Fitting a nanobody to a bacterial C_GCAxxG_C_C family protein

A surface that mixes charged side chains, greasy patches and exposed backbone poses a chemical problem: a binder must cover the nonpolar groups without stranding the polar ones away from water. This bacterial C_GCAxxG_C_C family protein presents such a site, built from helices and loops, to a nanobody. All structures and outcomes here are computed, with each effect judged by comparing predicted interfaces, and none is measured.

Target sequence: MDAKKAVKRHLMRGSCCSEALIRFGLELLQEDEDERLTSAASALCNGMFSGGVCGGLTGGCLLLGMVDRSAAPELCQEFCEWFEVTFASQYASIHCRDILGEDPWNKIERCQPMIMEIADKCQELLVEHGLIEEVEG

Starting nanobody: QVQLVESGGGLVQPGGSLRLSCVDSRSNFRVLQMNWYRQAPGKERELVAALNDGGSSGYADSVKGRFTISRDNAKNTVYLQMRDLKPEDTAVYYCNLDYSTREGIDPWGQGTQVTVSS

In silico complex, binder last:
């Protein structure tokens, strides 16, 4: 499916970063809403509401793990390496506080595009590992 | 249940001014960033103005110099002062607040309609 468009829709409907990724994951698996799961995922937003590790990074790992627990260690290692190269080198950090910085517009300029790329990458990894099939969307 | 209430919209002529208000009197959480969004018919909702708790503000290019976001801590109110309004500013305006100790994005409220027309 168009992962970037799907996760952007969840963000614009009020989901925060890690929560939006899990809602995307449920949609990708064609599963019903799961309020307990999305509520738990929301606790990782805004770097666990403390400016800690990016909710896109932790949310991406949750997404990969919810699809296949036994594959999650390998998938998360590949995903985290990609995240480091793609974003952390650019912002010199994996922490929400540092990525957002002082400019309130970075929410749109940095975080929203990053979450969209993360959704796309997670789908790519899942397809490449044969854990989901490419579905015409 | 926490709910944001926007007000202050209306019908105004081009070049006119309006001040939008957003009240959140039901929460005692620290607000990290205050945002105003708008959605014109047939378009996606877009961020128009933002103000973080450090006092830094940002604006969409289309409104820079005309719109000012501010807050009144005593009234727990966020404002969007709109000046030199243009027909392209016609939209429903929504406020959105990011909190330090809860989920950062609350559900959207009803919004307030701004119509700029001759």
């Amino acid at each position: 499916m168009d992962a970037k468009k799907a996760v952007k829709r969840h963000l614009m409907r009020g989901s925060c970063c890690s929560e939006a990724l899990i809602r995307f994951g449920l949609e990708l698996l064609q599963e019903d809403e799961d309020e307990r799961l999305t509520s738990a995922a929301s606790a990782l937003c805004n770097g666990m509401f403390s400016g800690g590790v990016c909710g896109g990074l932790t949310g991406g790992c949750l997404l990969l793990g919810m699809v296949d627990r036994s594959a999650a260690p390998e998938l998360c290692q590949e995903f985290c390496e990609w995240f480091e190269v793609t974003f952390a080198s650019q912002y010199a950090s994996i922490h929400c506080r540092d990525i957002l910085g002082e400019d309130p517009w970075n929410k749109i300029e940095r975080c929203q595009p990053m979450i969209m790329e993360i959704a796309d990458k997670c789908q790519e990894l899942l397809v490449e590992h044969g854990l989901i099939e490419e579905v015409e969307g | 249940q926490v709910q944001l209430v926007e007000s202050g919209g209306g019908l105004v002529q081009p070049g006119g001014s309006l001040r939008l208000s957003c009240v959140d009197s039901r929460s005692n959480f620290r607000v990290l960033q205050m945002n105003w969004y708008r959605q014109a018919p047939g378009k996606e909702r877009e961020l128009v103005a933002a103000l973080n708790d450090g006092g830094s503000s940002g604006y969409a290019d289309s409104v820079k110099g005309r719109f000012t976001i501010s807050r009144d801590n005593a009234k727990n109110t966020v404002y969007l002062q709109m000046r030199d309004l243009k027909p392209e500013d016609t939209a429903v305006y929504y406020c959105n607040l990011d909190y330090s100790t809860r989920e950062g994005i609350d559900p959207w409220g009803q919004g307030t309609q701004v119509t700029v027309s001759s």

Numbering is sequential along each chain, rather than by an antibody scheme. Every mutation is in the nanobody, and each mutant is compared with the working design, the best so far.

At the start, binder Q33, A50 and N52 surround target P104, while binder L47, A50 and A60 lie against target W105. Binder D98 pairs with target K107, and framework residues cover target M12 and R13.

The first mutant is Q33F/E103I. Q33, in CDR1, rests on target P104 and hydrogen bonds to its backbone, while binder E103, in CDR3, has no steady partner. The mutant comes out behind in the prediction, with no reliable placement on the target. Phenylalanine cannot make glutamine's hydrogen bond, a plausible cost, although E103I may contribute.

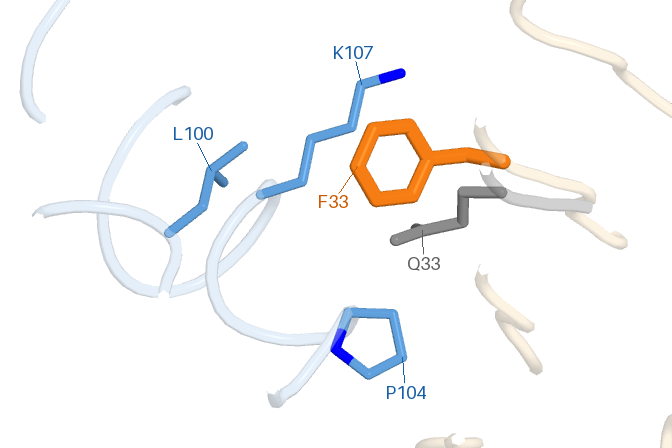
Q33F near target L100, P104 and K107, with the old side chain gray, the new one orange and target residues blue. In every panel, a dashed line is a polar contact in that particular model; the description keeps to bonds found in a majority of the models.

D98E/S100D alters CDR3, where D98 forms the salt bridge to target K107 and S100 grazes target F49. The modelled interface is essentially unchanged. E98 keeps the bridge and D100 remains peripheral, suggesting that the flexible lysine accommodates either length of acid.

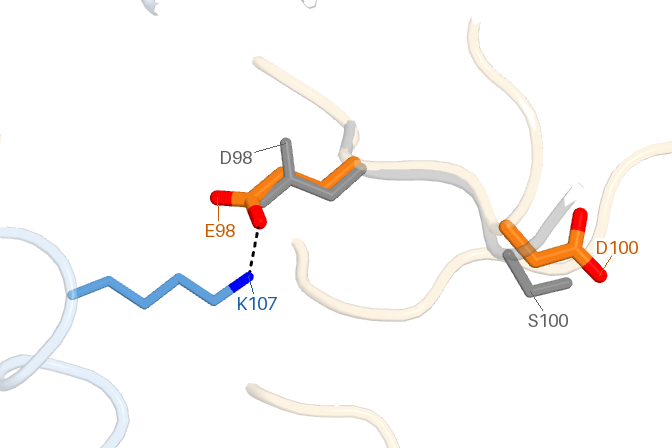
D98E/S100D with target K107, the old binder laid onto the new pose.

S100W/R102Y replaces CDR3 residues that only brush target F49. The prediction comes out level. Binder W100 now lies against target S50, G51 and R97, and binder Y102 against F49, so added contact need not bring a predicted gain.

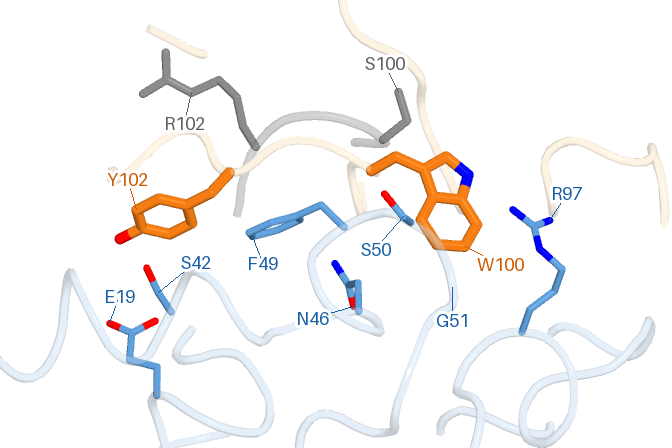
S100W/R102Y among target residues including F49, S50, G51 and R97.

In Y59R/R102W, the original CDR2 tyrosine skims target W105 and the original CDR3 arginine skims target F49. Again the modelled interface holds steady. Binder R59 stays at the edge of W105, and W102 only glances off target S42 and F49.

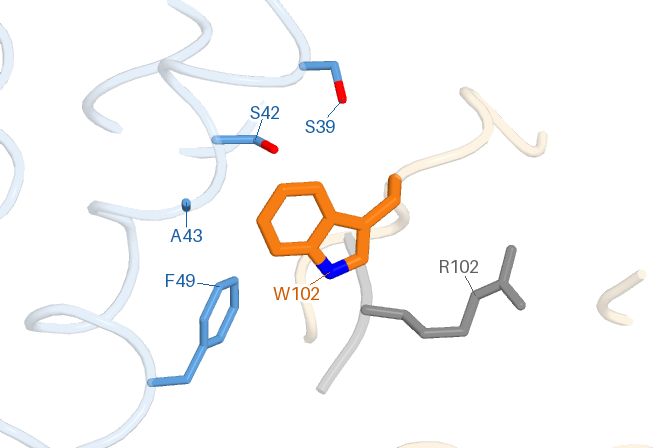
R102W near target S42 and F49, the old binder laid onto the new pose.

N35H/N96Y/E103R changes asparagines in CDR1 and CDR3 that lightly touch target K107, along with the unengaged binder E103. The modelled interface deteriorates, and no dependable pose emerges. Rings may crowd the lysine, or the charge reversal may be unfavorable; these effects cannot be separated.

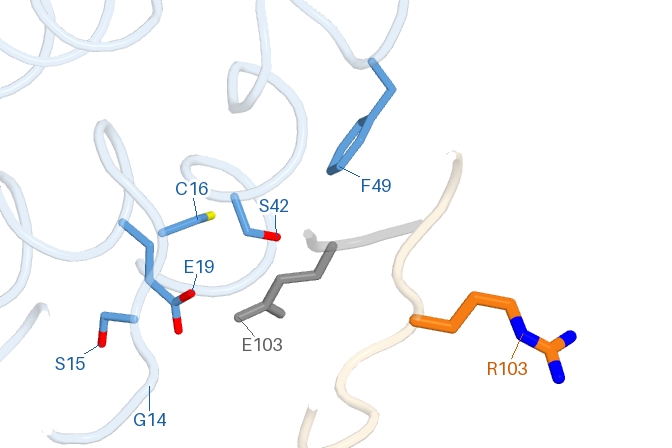
E103R near target S15, C16 and E19, the mutant laid onto the earlier design's pose.

N35W/Y59R revisits binder positions on the fringes of target K107 and W105, respectively. It falls behind in the prediction and has no settled pose. Since Y59R was tolerated earlier, suspicion falls on the tryptophan, which may not fit beside K107.

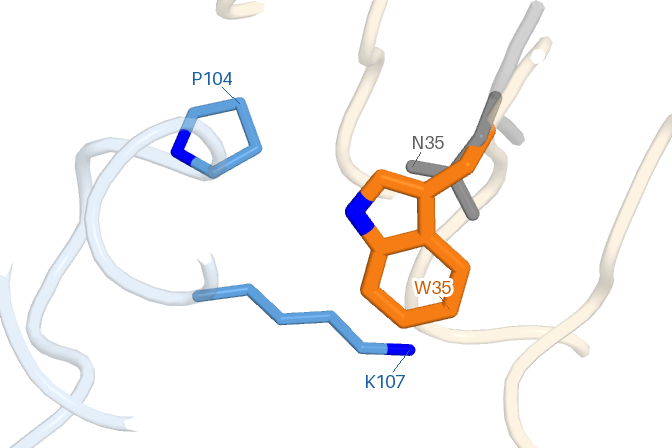
N35W beside target P104 and K107.

G58P/G104N replaces a CDR2 glycine just touching target P104 and W105 and a CDR3 glycine without steady contact. The modelled interface deteriorates sharply, leaving the placement uncertain. Glycine permits close approaches and backbone angles that other residues resist, and either position might need that freedom.

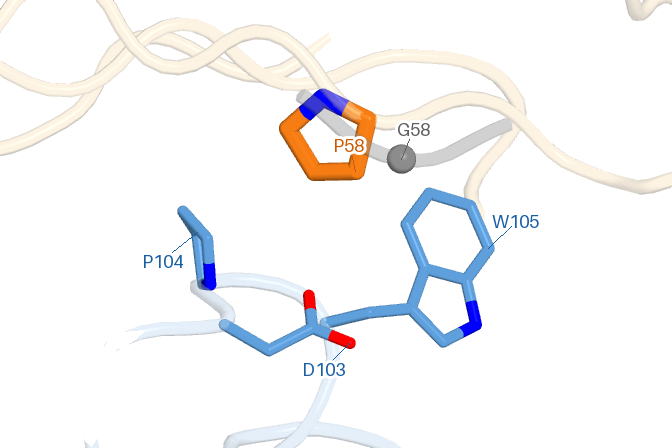
G58P beside target D103, P104 and W105.

Y59L/S100A removes hydroxyl-bearing residues in faint contact with target W105 and F49, respectively. The prediction is about even. Binder L59 still brushes W105 and A100 has no steady partner, so neither original side chain seems important in this pose.

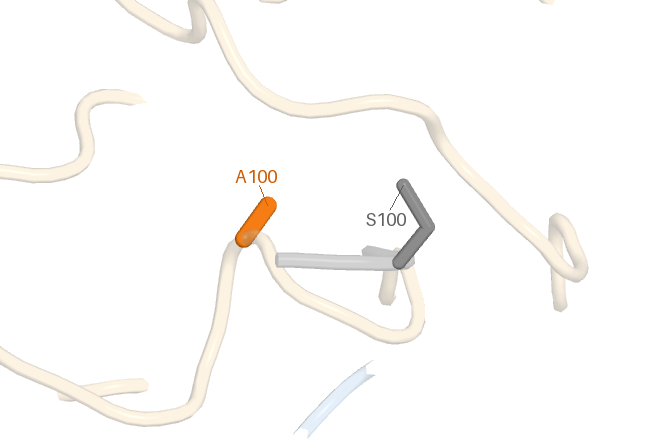
S100A, the old binder laid onto the new pose, with no target residue close enough to draw.

In N35R/S57N/G104L, binder N35 starts at the edge of target K107, S57 in CDR2 grazes target P104, and binder G104 lacks a steady contact. This mutant comes out behind, with no trustworthy predicted pose. Arginine could crowd or repel the lysine, which fits the setbacks with other large residues at position 35, but the accompanying mutations are also suspects.

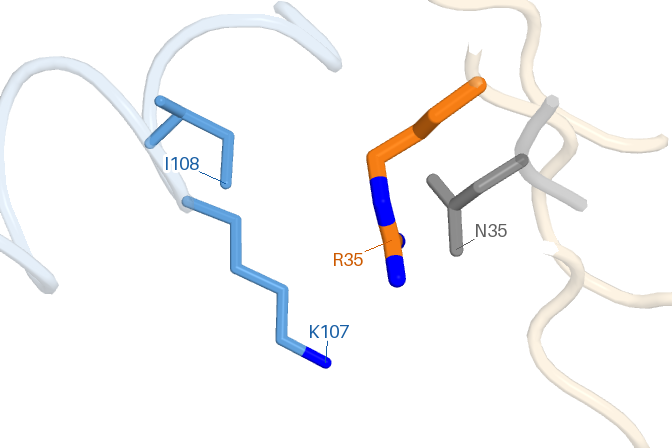
N35R near target K107 and I108.

Y59K/I105M changes the tyrosine bordering target W105 and a CDR3 isoleucine with no regular partner. The modelled interface neither gains nor loses appreciably. The new residues remain as peripheral as the old, although binder W108 picks up packing on target M12. The starting nanobody is still the working design.

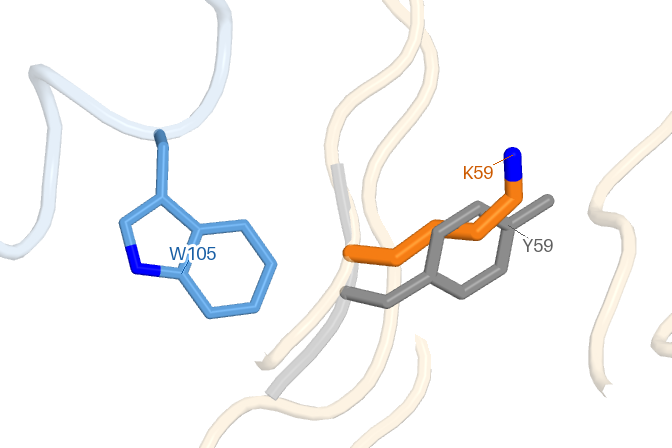
Y59K beside target W105.

G54R/T101G alters a CDR2 and a CDR3 residue, neither in steady contact with the target. The mutant comes out ahead in the prediction and becomes the working design. Binder R54 hydrogen bonds to the backbone of target G101, and the pose shifts. Binder D98 now also packs against target K107, Y99 meets target C16, and S100 forms a backbone-to-backbone hydrogen bond with target G14, while binder E44 loses its salt bridge to target K8. Arginine's reach and a more pliable CDR3 may both help, though the new glycine has no steady contact itself.

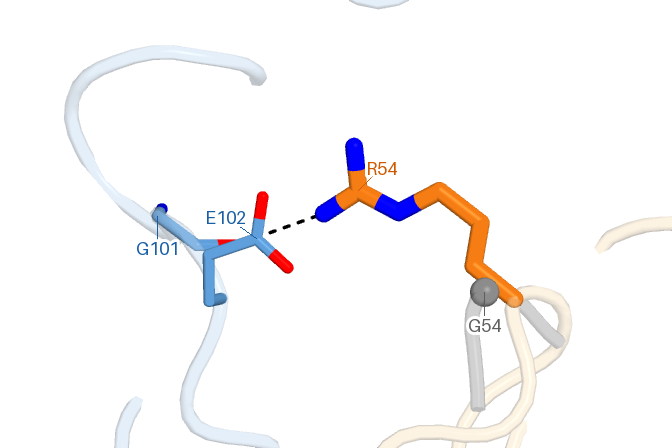
G54R with target G101 and E102, the old binder laid onto the new pose.

G58D/Y59R/Y99E follows. Binder G58 lies lightly against target D103, P104 and W105, Y59 borders W105, and Y99 rests on target C16. The mutant falls far behind in the prediction, without a credible pose. Aspartate at position 58 may lack room, as proline may have, and glutamate at 99 trades aromatic packing for a charge near target E19. Either could account for the loss.

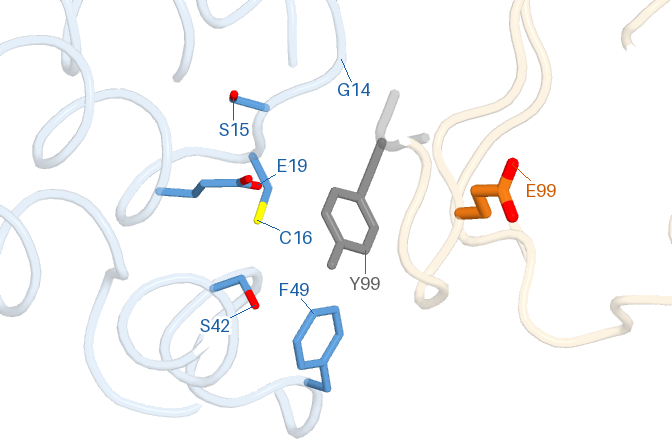
Y99E near target C16, E19 and F49, the mutant laid onto the earlier design's pose.

S56W/S100A replaces a CDR2 serine grazing target E102 and P104 and the CDR3 serine now bonded to target G14. The modelled interface deteriorates badly, and the pose becomes unreliable. Tryptophan may fit poorly here, or alanine, tolerated before the shift, may now disturb the loop.

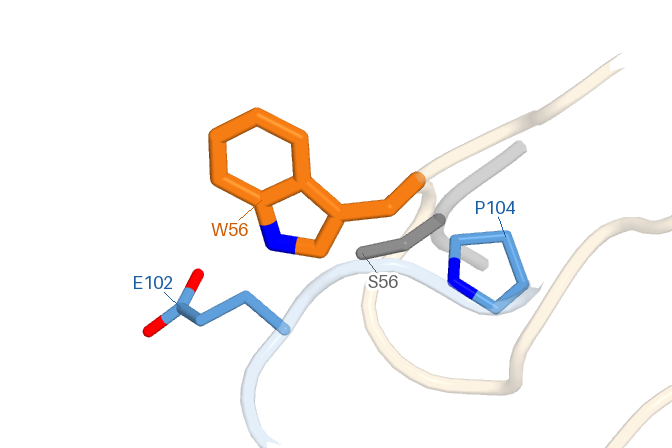
S56W beside target E102 and P104.

S56Y/R102G changes the same serine beside target E102 and P104, together with binder R102, which now lacks a steady partner. The modelled interface improves, and both mutations enter the working design. Binder Y56 packs against target E102 and hydrogen bonds to it, while binder G102 makes no steady contact. Tyrosine's narrower ring and terminal hydroxyl may suit the glutamate better than tryptophan does, although the glycine could share the credit.

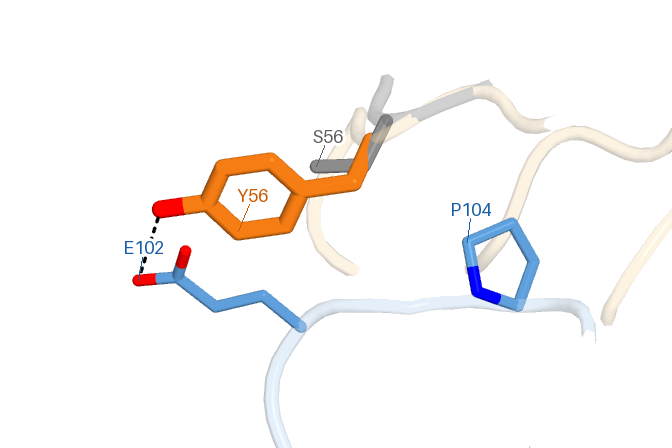
S56Y beside target E102 and P104.

In S57N/Y59L/S100G, binder S57 and Y59 initially skim target P104 and W105, and S100 holds the backbone bond to target G14. The mutant comes out far behind in the prediction. N57 and L59 keep their light contacts, but G100 loses the bond and merely brushes target C16, C45, N46 and F49. Binder Y99 leaves target C16 and F49, and binder W108 loses its packing on target M12. These losses look like an explanation, but all the mutations arrived together.

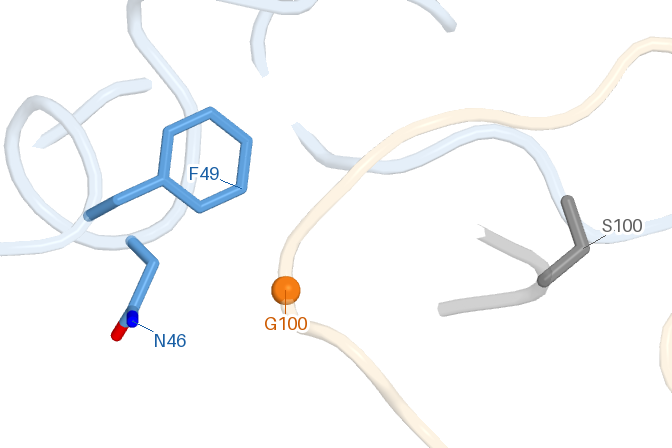
S100G near target N46 and F49, the old binder laid onto the new pose.

S57N/Y59L makes the same changes at the margins of target P104 and W105 while retaining binder S100. The modelled interface again deteriorates greatly, so S100G is not needed for such a loss. The pose shifts and binder Y37 gains a hydrogen bond to target K107, yet the mutated residues keep their faint contacts, which do not explain the result. The earlier tolerance of Y59L points toward S57N.

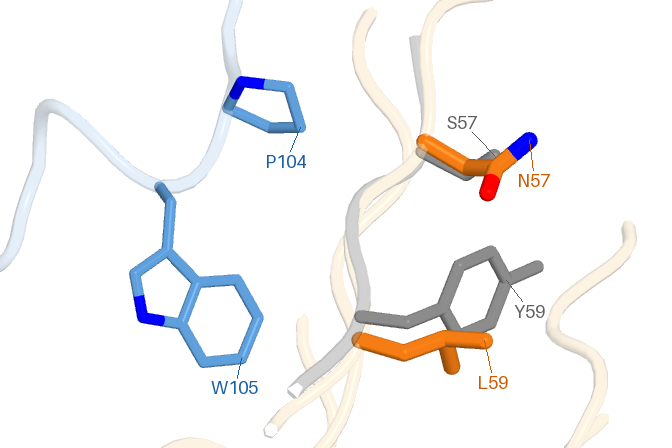
S57N/Y59L beside target P104 and W105.

M34A/Y59L/S100G changes a CDR1 methionine without steady target contact, the tyrosine bordering target W105 and the serine bonded to target G14. It comes out ahead in the prediction and becomes the working design. Binder A34 remains unengaged and L59 peripheral. G100 gives up the bond and grazes target C16 and F49, Y99 loses its packing on both, and the backbone of binder G102 gains a hydrogen bond to target E19. The glycine-rich loop may settle differently, perhaps helped indirectly by M34A. With Y59L and S100G both accepted here, S57N looks the likeliest cause of the preceding setbacks.

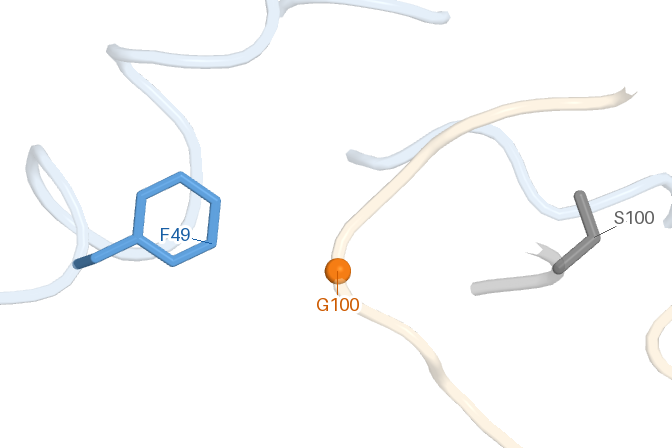
S100G near target F49, the old binder laid onto the new pose.

The best design overall thus carries M34A/G54R/S56Y/Y59L/S100G/T101G/R102G. It comes out far ahead of the start, with a confidently predicted interface.

Final nanobody: QVQLVESGGGLVQPGGSLRLSCVDSRSNFRVLQANWYRQAPGKERELVAALNDRGYSGLADSVKGRFTISRDNAKNTVYLQMRDLKPEDTAVYYCNLDYGGGEGIDPWGQGTQVTVSS

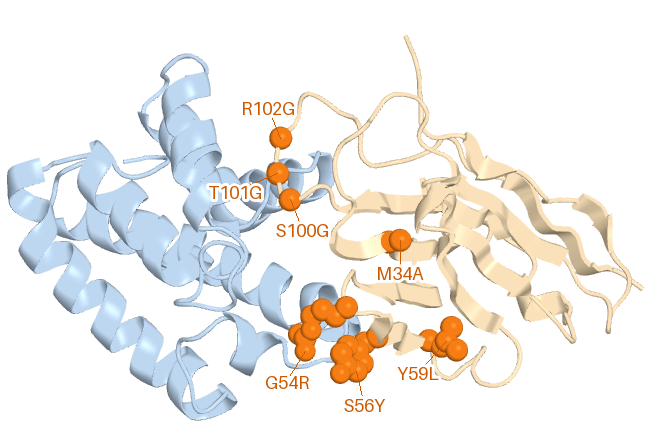
The final complex, with the target pale blue, the binder pale orange and side chains that differ from the start as orange spheres.

The predictions favor a close fit around target P104, W105 and I108, supplied by small binder residues A50 and A60, nonpolar L47, and the amides Q33 and N52, which bond to target backbone. They favor an acid at binder position 98 for target K107 and a tyrosine at 56 for target E102. Binder R54 belongs to an improving pair, although its hydrogen bond is not among the final contacts.

Elsewhere, the favored design has glycines at binder positions 100 to 102, with backbone bonding to target E19. Binder E103, initially unengaged, ends up hydrogen bonded to target H10 and S15 and in a salt bridge with target R23, suggesting that an acid suits that spot. Binder L32 covers target F49, P107 lies on target R13 and G14, and W108 holds target M12.

Binder position 59 appears tolerant. With the caution that mutations came in groups, the predictions argue against bulk at binder position 35, asparagine at 57, tryptophan at 56, and replacing binder Q33, G58, E103 or G104.